Researcher: The target is a bacterial nucleotidyltransferase domain-containing protein, possibly just one domain of it: MVLNDERIEEAADALLEAAPGSQVVLFGSYARGTARQDSDLDFLVVEPRVIARRAEMIRLAEVLRSRGIYADVLVLSARQFDDWRDVPGSAVYDAAREGRVFRGSS

The starting design is a 93-residue minibinder: MTTKEKVLINQKKVKKVIKALKEGKKVSDEELIRLMGSAAAPLFGVSGKEGYEIAKGLYKYFNAEIIMKVLKYFQMKLKEKLERIESGLDPNN

Modelled complex:
Amino acid sequence: MVLNDERIEEAADALLEAAPGSQVVLFGSYARGTARQDSDLDFLVVEPRVIARRAEMIRLAEVLRSRGIYADVLVLSARQFDDWRDVPGSAVYDAAREGRVFRGSS
Amino acid sequence: MTTKEKVLINQKKVKKVIKALKEGKKVSDEELIRLMGSAAAPLFGVSGKEGYEIAKGLYKYFNAEIIMKVLKYFQMKLKEKLERIESGLDPNN
């Protein structure tokens, strides 16, 4: 089932709440408007600093799962985002160009 | 290992893997992840461990076409990095 904008916004808001100070970026087929029934929902969460990236990715994915939302969550620090955004073909490059940015209050 | 030595080693590895992929030879996912991480490390000034971790996290979003684009980009950037080190513009730590 292709998720509607309300569910996408709910997911982004949940991530912003769970990772204060982050920038949440929807990318992939949903951001391009080409999502199909079997498409994954893809979020990039850019945090000021990241200490345990795998654990953070698991934690944020569980936040979404607890709301019945199944998404792939990629976590990067701000520095890692800046490093990889110039690598053509990478998911970070696509997120930086085509992504829908959700930003909470500072 | 110095930055120049890391760049030279990765240049050889990237060239070899690009050739293997063009010839239709199999290259394992783990080998590709390790190569992308190790090649990125001297370019971004991070450790090989950090390079590997990020490459591993990004790998699920790659397909064969994207992998080739990334490797060719790194090939270009490694060449540029070597030239900068040899001309004294970048340090060889």

How does it sit on the target?

Modeller: The structures here are predicted, and every effect on binding is a computed judgement of the interface, not a measurement. Binder helices 2, 3 and 4 meet around target W84, touching it through A40, F44, I54, L58 and F74. On helix 3, binder E50 hydrogen-bonds to target Q80, K60 forms a salt bridge with target D72, and Y61 rests against target F27 and A91. On helix 4, binder I66, V70 and Y73 follow the target loop from D86 to G89.

Researcher: What happens in the first step, F62M, in the binder loop after helix 3?

Modeller: It gives a predicted gain and becomes the running best. The phenylalanine lies against target S90, whereas the methionine makes no lasting contact, and binder L58 also loses touch with target L74. A flexible side chain may fit this spot more easily than a rigid ring, but the contacts alone don't explain the gain.

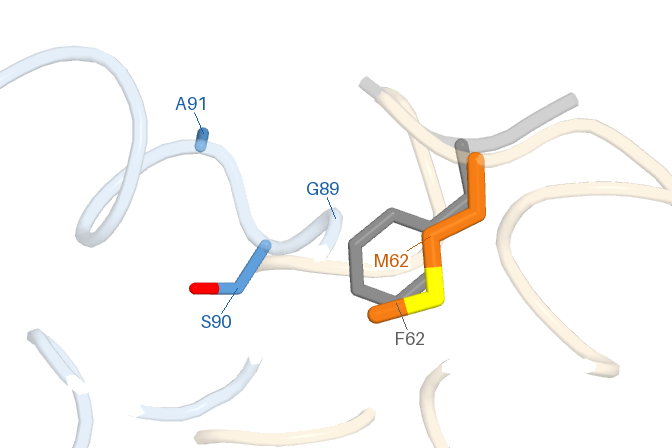
F62M near target G89, S90 and A91, with the old side chain in gray, the new one in orange and target residues in blue. Only one of the repeated predictions is pictured each time, with dashes for its possible hydrogen bonds; a bond that most other predictions lack is treated as absent in the text.

Researcher: What about I54V, on helix 3?

Modeller: This edit is predicted to be helpful, and it is carried forward. Isoleucine touches target L76, Q80 and W84. Valine, one carbon smaller but still branched and nonpolar, gives up L76 and keeps the others. Perhaps the smaller group lets the helix settle more comfortably against Q80 and W84.

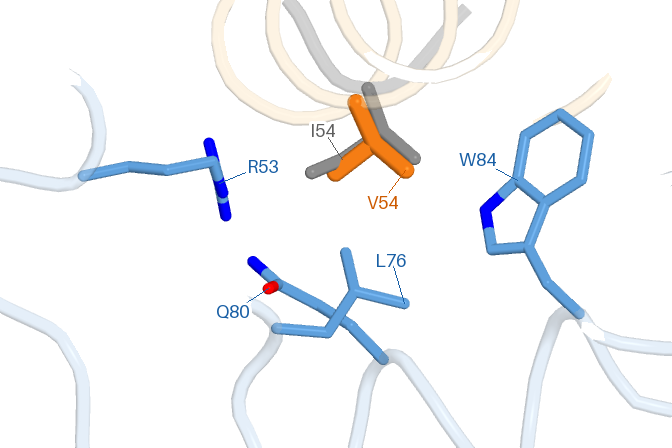
I54V with target R53, L76, Q80 and W84.

Researcher: How do P42V on helix 2 and G57D on helix 3 fare together?

Modeller: The pair brings a predicted gain, and both join the running best. Binder position 42 has no stable target contact as either proline or valine. At 57, glycine only grazes target L74, while aspartate lies against target R53, R54 and M57 and forms salt bridges with the arginines. Placing a negative charge beside this positive patch is a plausible cause, but neither edit is tested alone, so the credit can't be assigned.

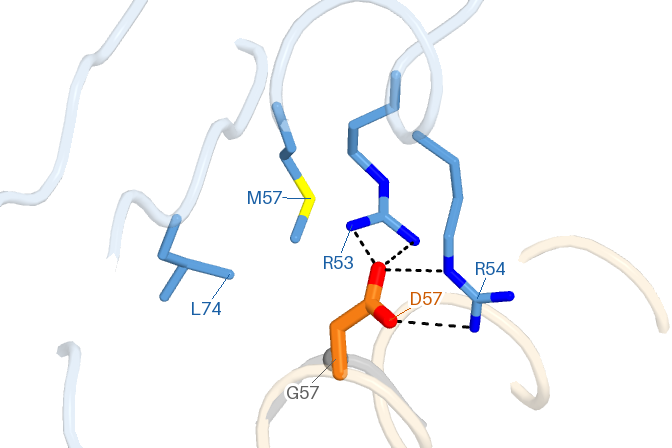
G57D with target R53, R54, M57 and L74.

Researcher: And K60H, further along helix 3?

Modeller: Predicted binding is about the same, so the running best keeps lysine. The salt bridge to target D72 becomes a hydrogen bond from histidine, and binder D57 loses its packing against target R54. Either kind of polar partner seems to satisfy D72.

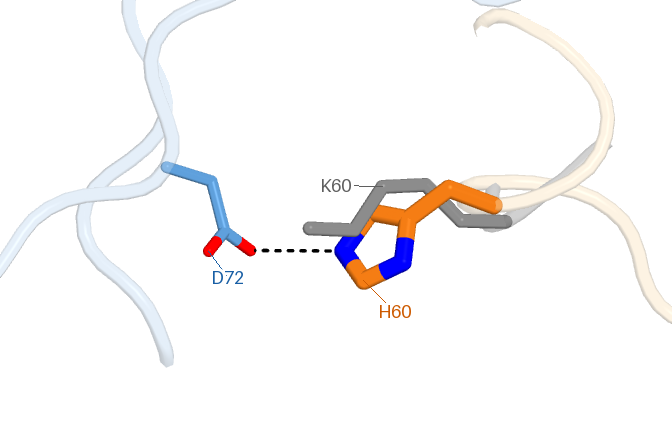
K60H with target D72.

Researcher: What does E50G do on the same helix?

Modeller: It is predicted to be harmless, with no gain, and E50 stays. Glycine gives up the hydrogen bond to target Q80. Meanwhile binder V54 picks up target L76, and D57 stops packing against target R53 and R54. The hydrogen bond may be worth little, as is common when water can take its place, or the shifts may offset each other.

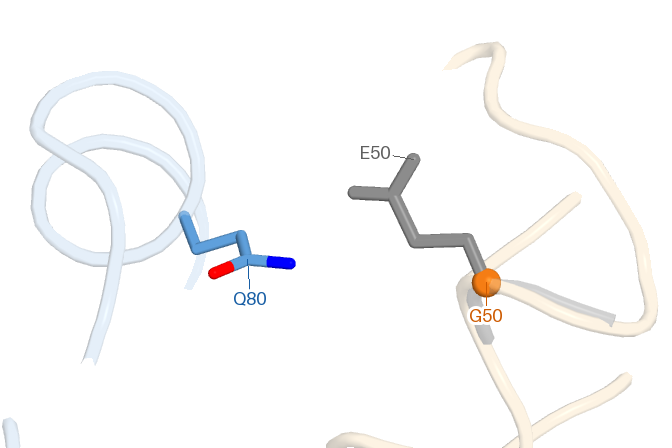
E50G with target Q80.

Researcher: How does A40L, on helix 2, compare with the running best?

Modeller: It causes a large predicted loss and is dropped. Both alanine and leucine touch target W84, but with leucine present, binder F44 no longer lies against that tryptophan. The likely reading is that the space suits a methyl group, and a bulkier side chain disturbs how the binder sits around W84.

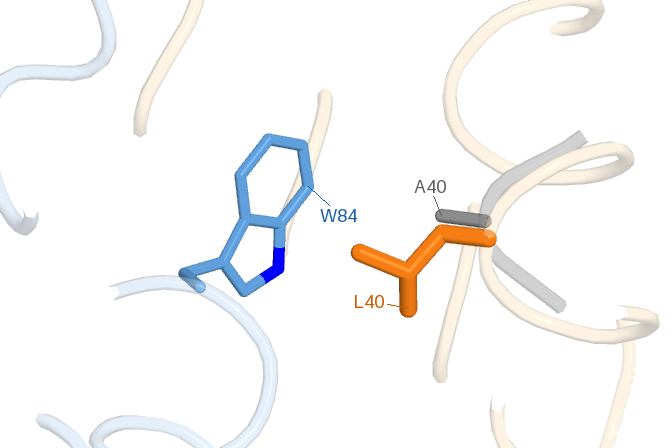
A40L with target W84.

Researcher: Back at position 54, what comes of V54E?

Modeller: The edit is predicted to be harmful, so valine remains. Glutamate still touches target Q80 and W84, and adds hydrogen bonds to them and a salt bridge to target R79. However, a backbone hydrogen bond between binder F44 and target R79 disappears. Stripping water from a charged group in this nonpolar setting may cost more than the new bonds repay.

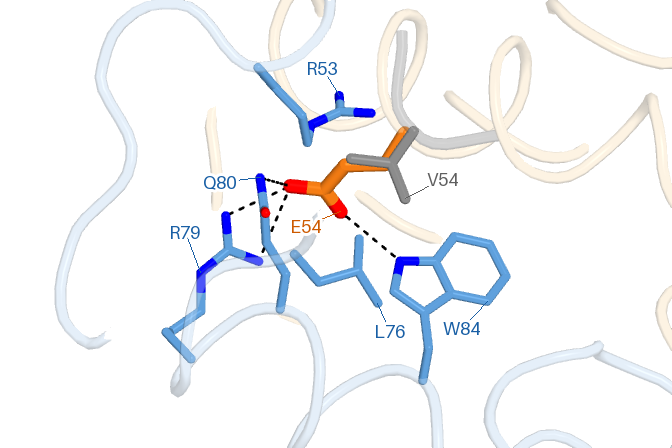
V54E with target R53, L76, R79, Q80 and W84.

Researcher: What about V7I, on helix 1?

Modeller: The prediction hardly moves, and the edit isn't kept. Neither side chain has a lasting contact with the target, which fits a neutral result for so mild a swap. Binder D57 loses its packing against target R54, with no evident cost.

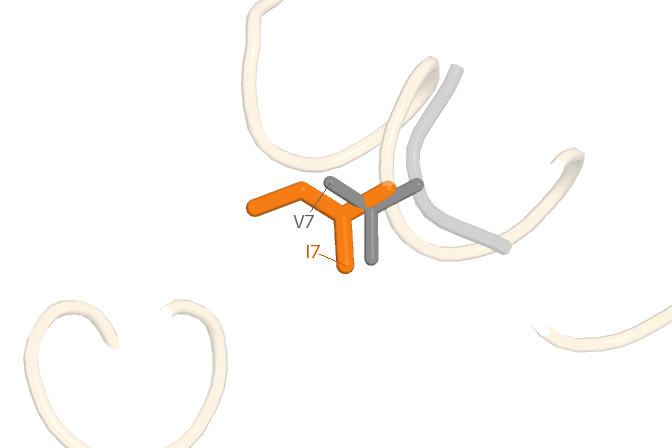
V7I, with no target residue near enough to be drawn.

Researcher: And Y61V, on helix 3?

Modeller: A large predicted loss follows, and tyrosine stays. Its ring lies against target F27 and A91, whereas valine only brushes A91. Binder K60 also loses its salt bridge with target D72, and D57 its packing against target R54. Valine appears too short to reach F27, and the ring may also steady this stretch of helix against the target.

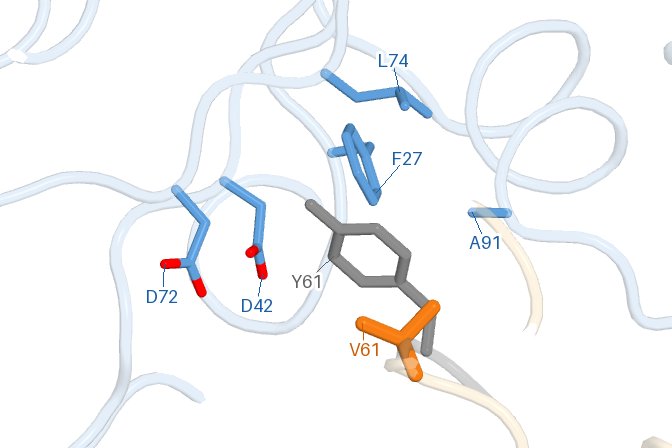
Y61V with target F27, D42, D72, L74 and A91.

Researcher: The next step combines E53N on helix 3 with K69H on helix 4. What is the result?

Modeller: Together they are predicted to be harmful, and neither is carried forward. Asparagine keeps the backbone hydrogen bond with target R53 but lacks glutamate's salt bridge to target R54. At 69, lysine lightly touches target P88 and G89, and histidine only P88. Either change could matter, and this step can't separate them.

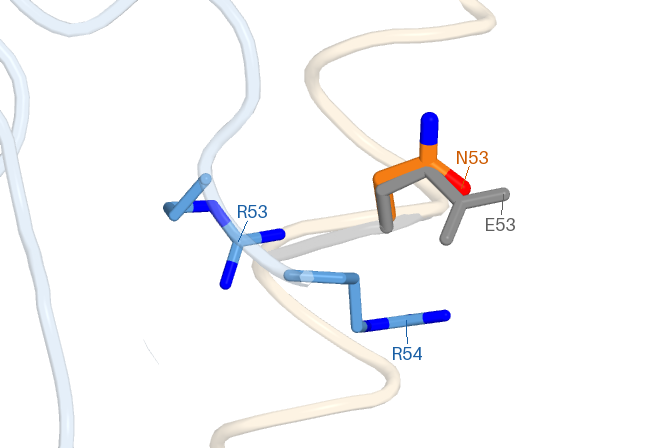
E53N with target R53 and R54.

Researcher: What does I66K do, on helix 4?

Modeller: It yields a predicted gain and enters the running best. Lysine keeps isoleucine's contact with target G89 and adds a salt bridge to target D94. Binder K69 and V70 now also lie against G89, and the backbone of V70 hydrogen-bonds to that of target P88. In exchange, binder Y73 loses its hydrogen bond to the target D86 backbone, and D57 its packing against target R54. Lysine probably suits the site because its carbon chain can cover the loop while its charged tip reaches the aspartate.

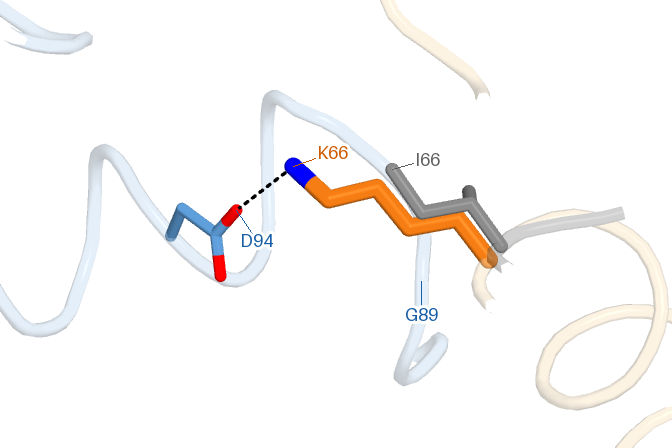
I66K with target G89 and D94.

Researcher: Returning to the binder loop, how does M62L fare?

Modeller: There is no clear predicted change, so methionine stays. In this background both residues just skim target G89 and S90. The position seems to supply little direct contact, and either aliphatic side chain will do.

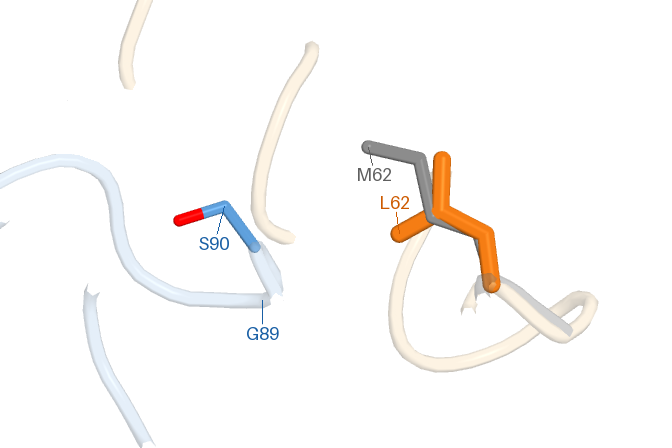
M62L with target G89 and S90.

Researcher: What happens with E53Q?

Modeller: It is predicted to be harmless but no better, and the running best is unchanged. Glutamate has backbone hydrogen bonds with target R53 and R54, plus the salt bridge to R54. Glutamine, similar in shape but uncharged, retains only the backbone bond with R53. The charge looks dispensable here, perhaps because binder D57 already pairs with those arginines.

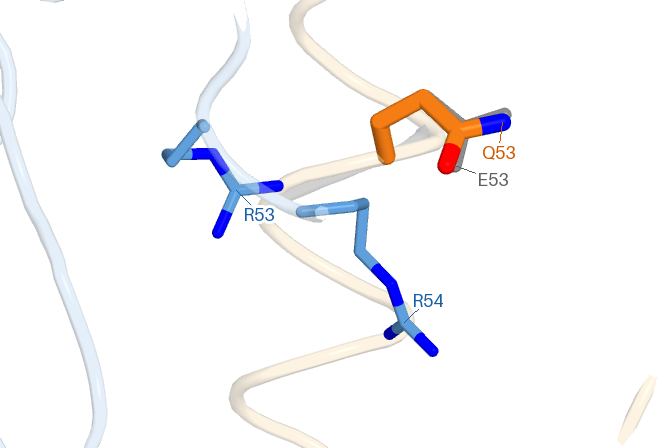
E53Q with target R53 and R54.

Researcher: And V70I, on helix 4?

Modeller: Predicted binding stays level, and valine is retained. Isoleucine preserves the contacts with target V87 and G89 and the backbone hydrogen bond with P88, and it also reaches target S90. There seems to be room for the extra carbon, but little reward for it.

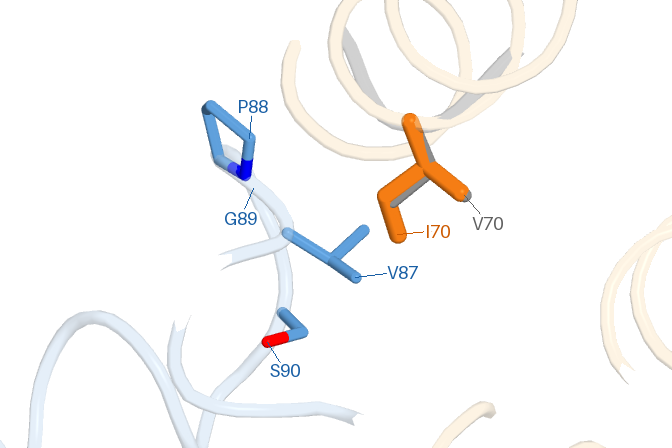
V70I with target V87, P88, G89 and S90.

Researcher: How does E53Y compare?

Modeller: It brings neither a predicted gain nor a loss, so E53 remains. Like glutamine, tyrosine keeps the backbone bond with target R53 and gives up the links to R54. That makes the missing salt bridge a doubtful explanation for the loss with E53N and K69H. It doesn't prove K69H responsible, since asparagine is a different residue and that step lacks K66.

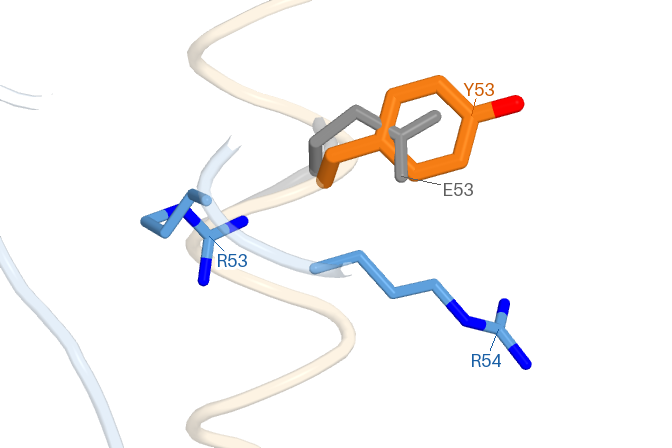
E53Y with target R53 and R54.

Researcher: What about F44G, on helix 2?

Modeller: This edit is predicted to be harmless, though without a gain it isn't adopted. Removing the ring ends its contacts with target D83 and W84, while the backbone hydrogen bond with target R79 survives. The ring apparently adds little, which suggests that A40L suffers from crowding rather than simply from parting binder F44 and target W84.

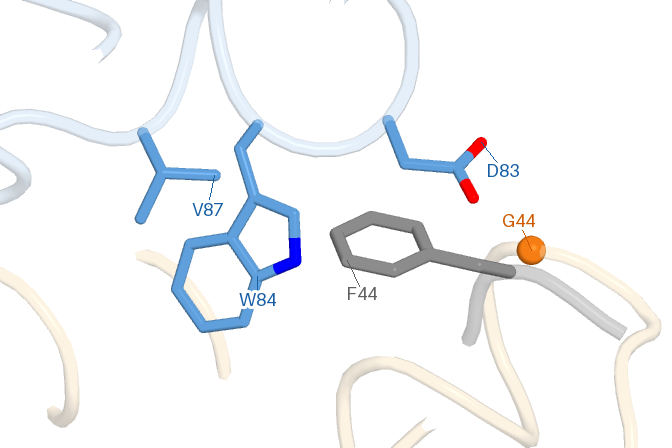
F44G with target D83, W84 and V87.

Researcher: Which design comes out best overall?

Modeller: The one carrying P42V, I54V, G57D, F62M and I66K, which shows a large predicted gain over the start and a confidently modelled interface. Its sequence is: MTTKEKVLINQKKVKKVIKALKEGKKVSDEELIRLMGSAAAVLFGVSGKEGYEVAKDLYKYMNAEKIMKVLKYFQMKLKEKLERIESGLDPNN

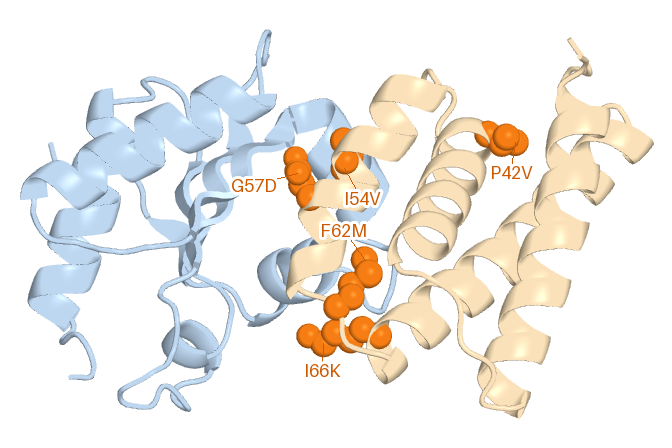
The whole final complex, with the target in pale blue, the binder in pale orange and side chains that differ from the start as orange spheres.

Researcher: So what does this target want from a binder?

Modeller: The predictions favor a close, nonpolar fit around target W84, with a small residue at binder position 40 and valine at 54. Binder L58 and F74 also line that site, though no edit tests them. They favor tyrosine at 61 too, where the ring reaches target F27 and A91.

Around these, the favored design matches the target's charges. Binder K66 pairs with target D94 while helix 4 follows the loop from D86 to G89. Binder D57 meets target R53 and R54, although its predicted benefit is seen only together with P42V. Lysine or histidine at 60 can serve target D72.

Binder positions 44, 50 and 53 tolerate the single edits tried, and 70 accepts valine or isoleucine. At 62, methionine is favored over phenylalanine, and leucine does about as well as methionine. The predictions argue against bulk at 40, a negative charge at 54, a short side chain at 61, and the combination of E53N with K69H.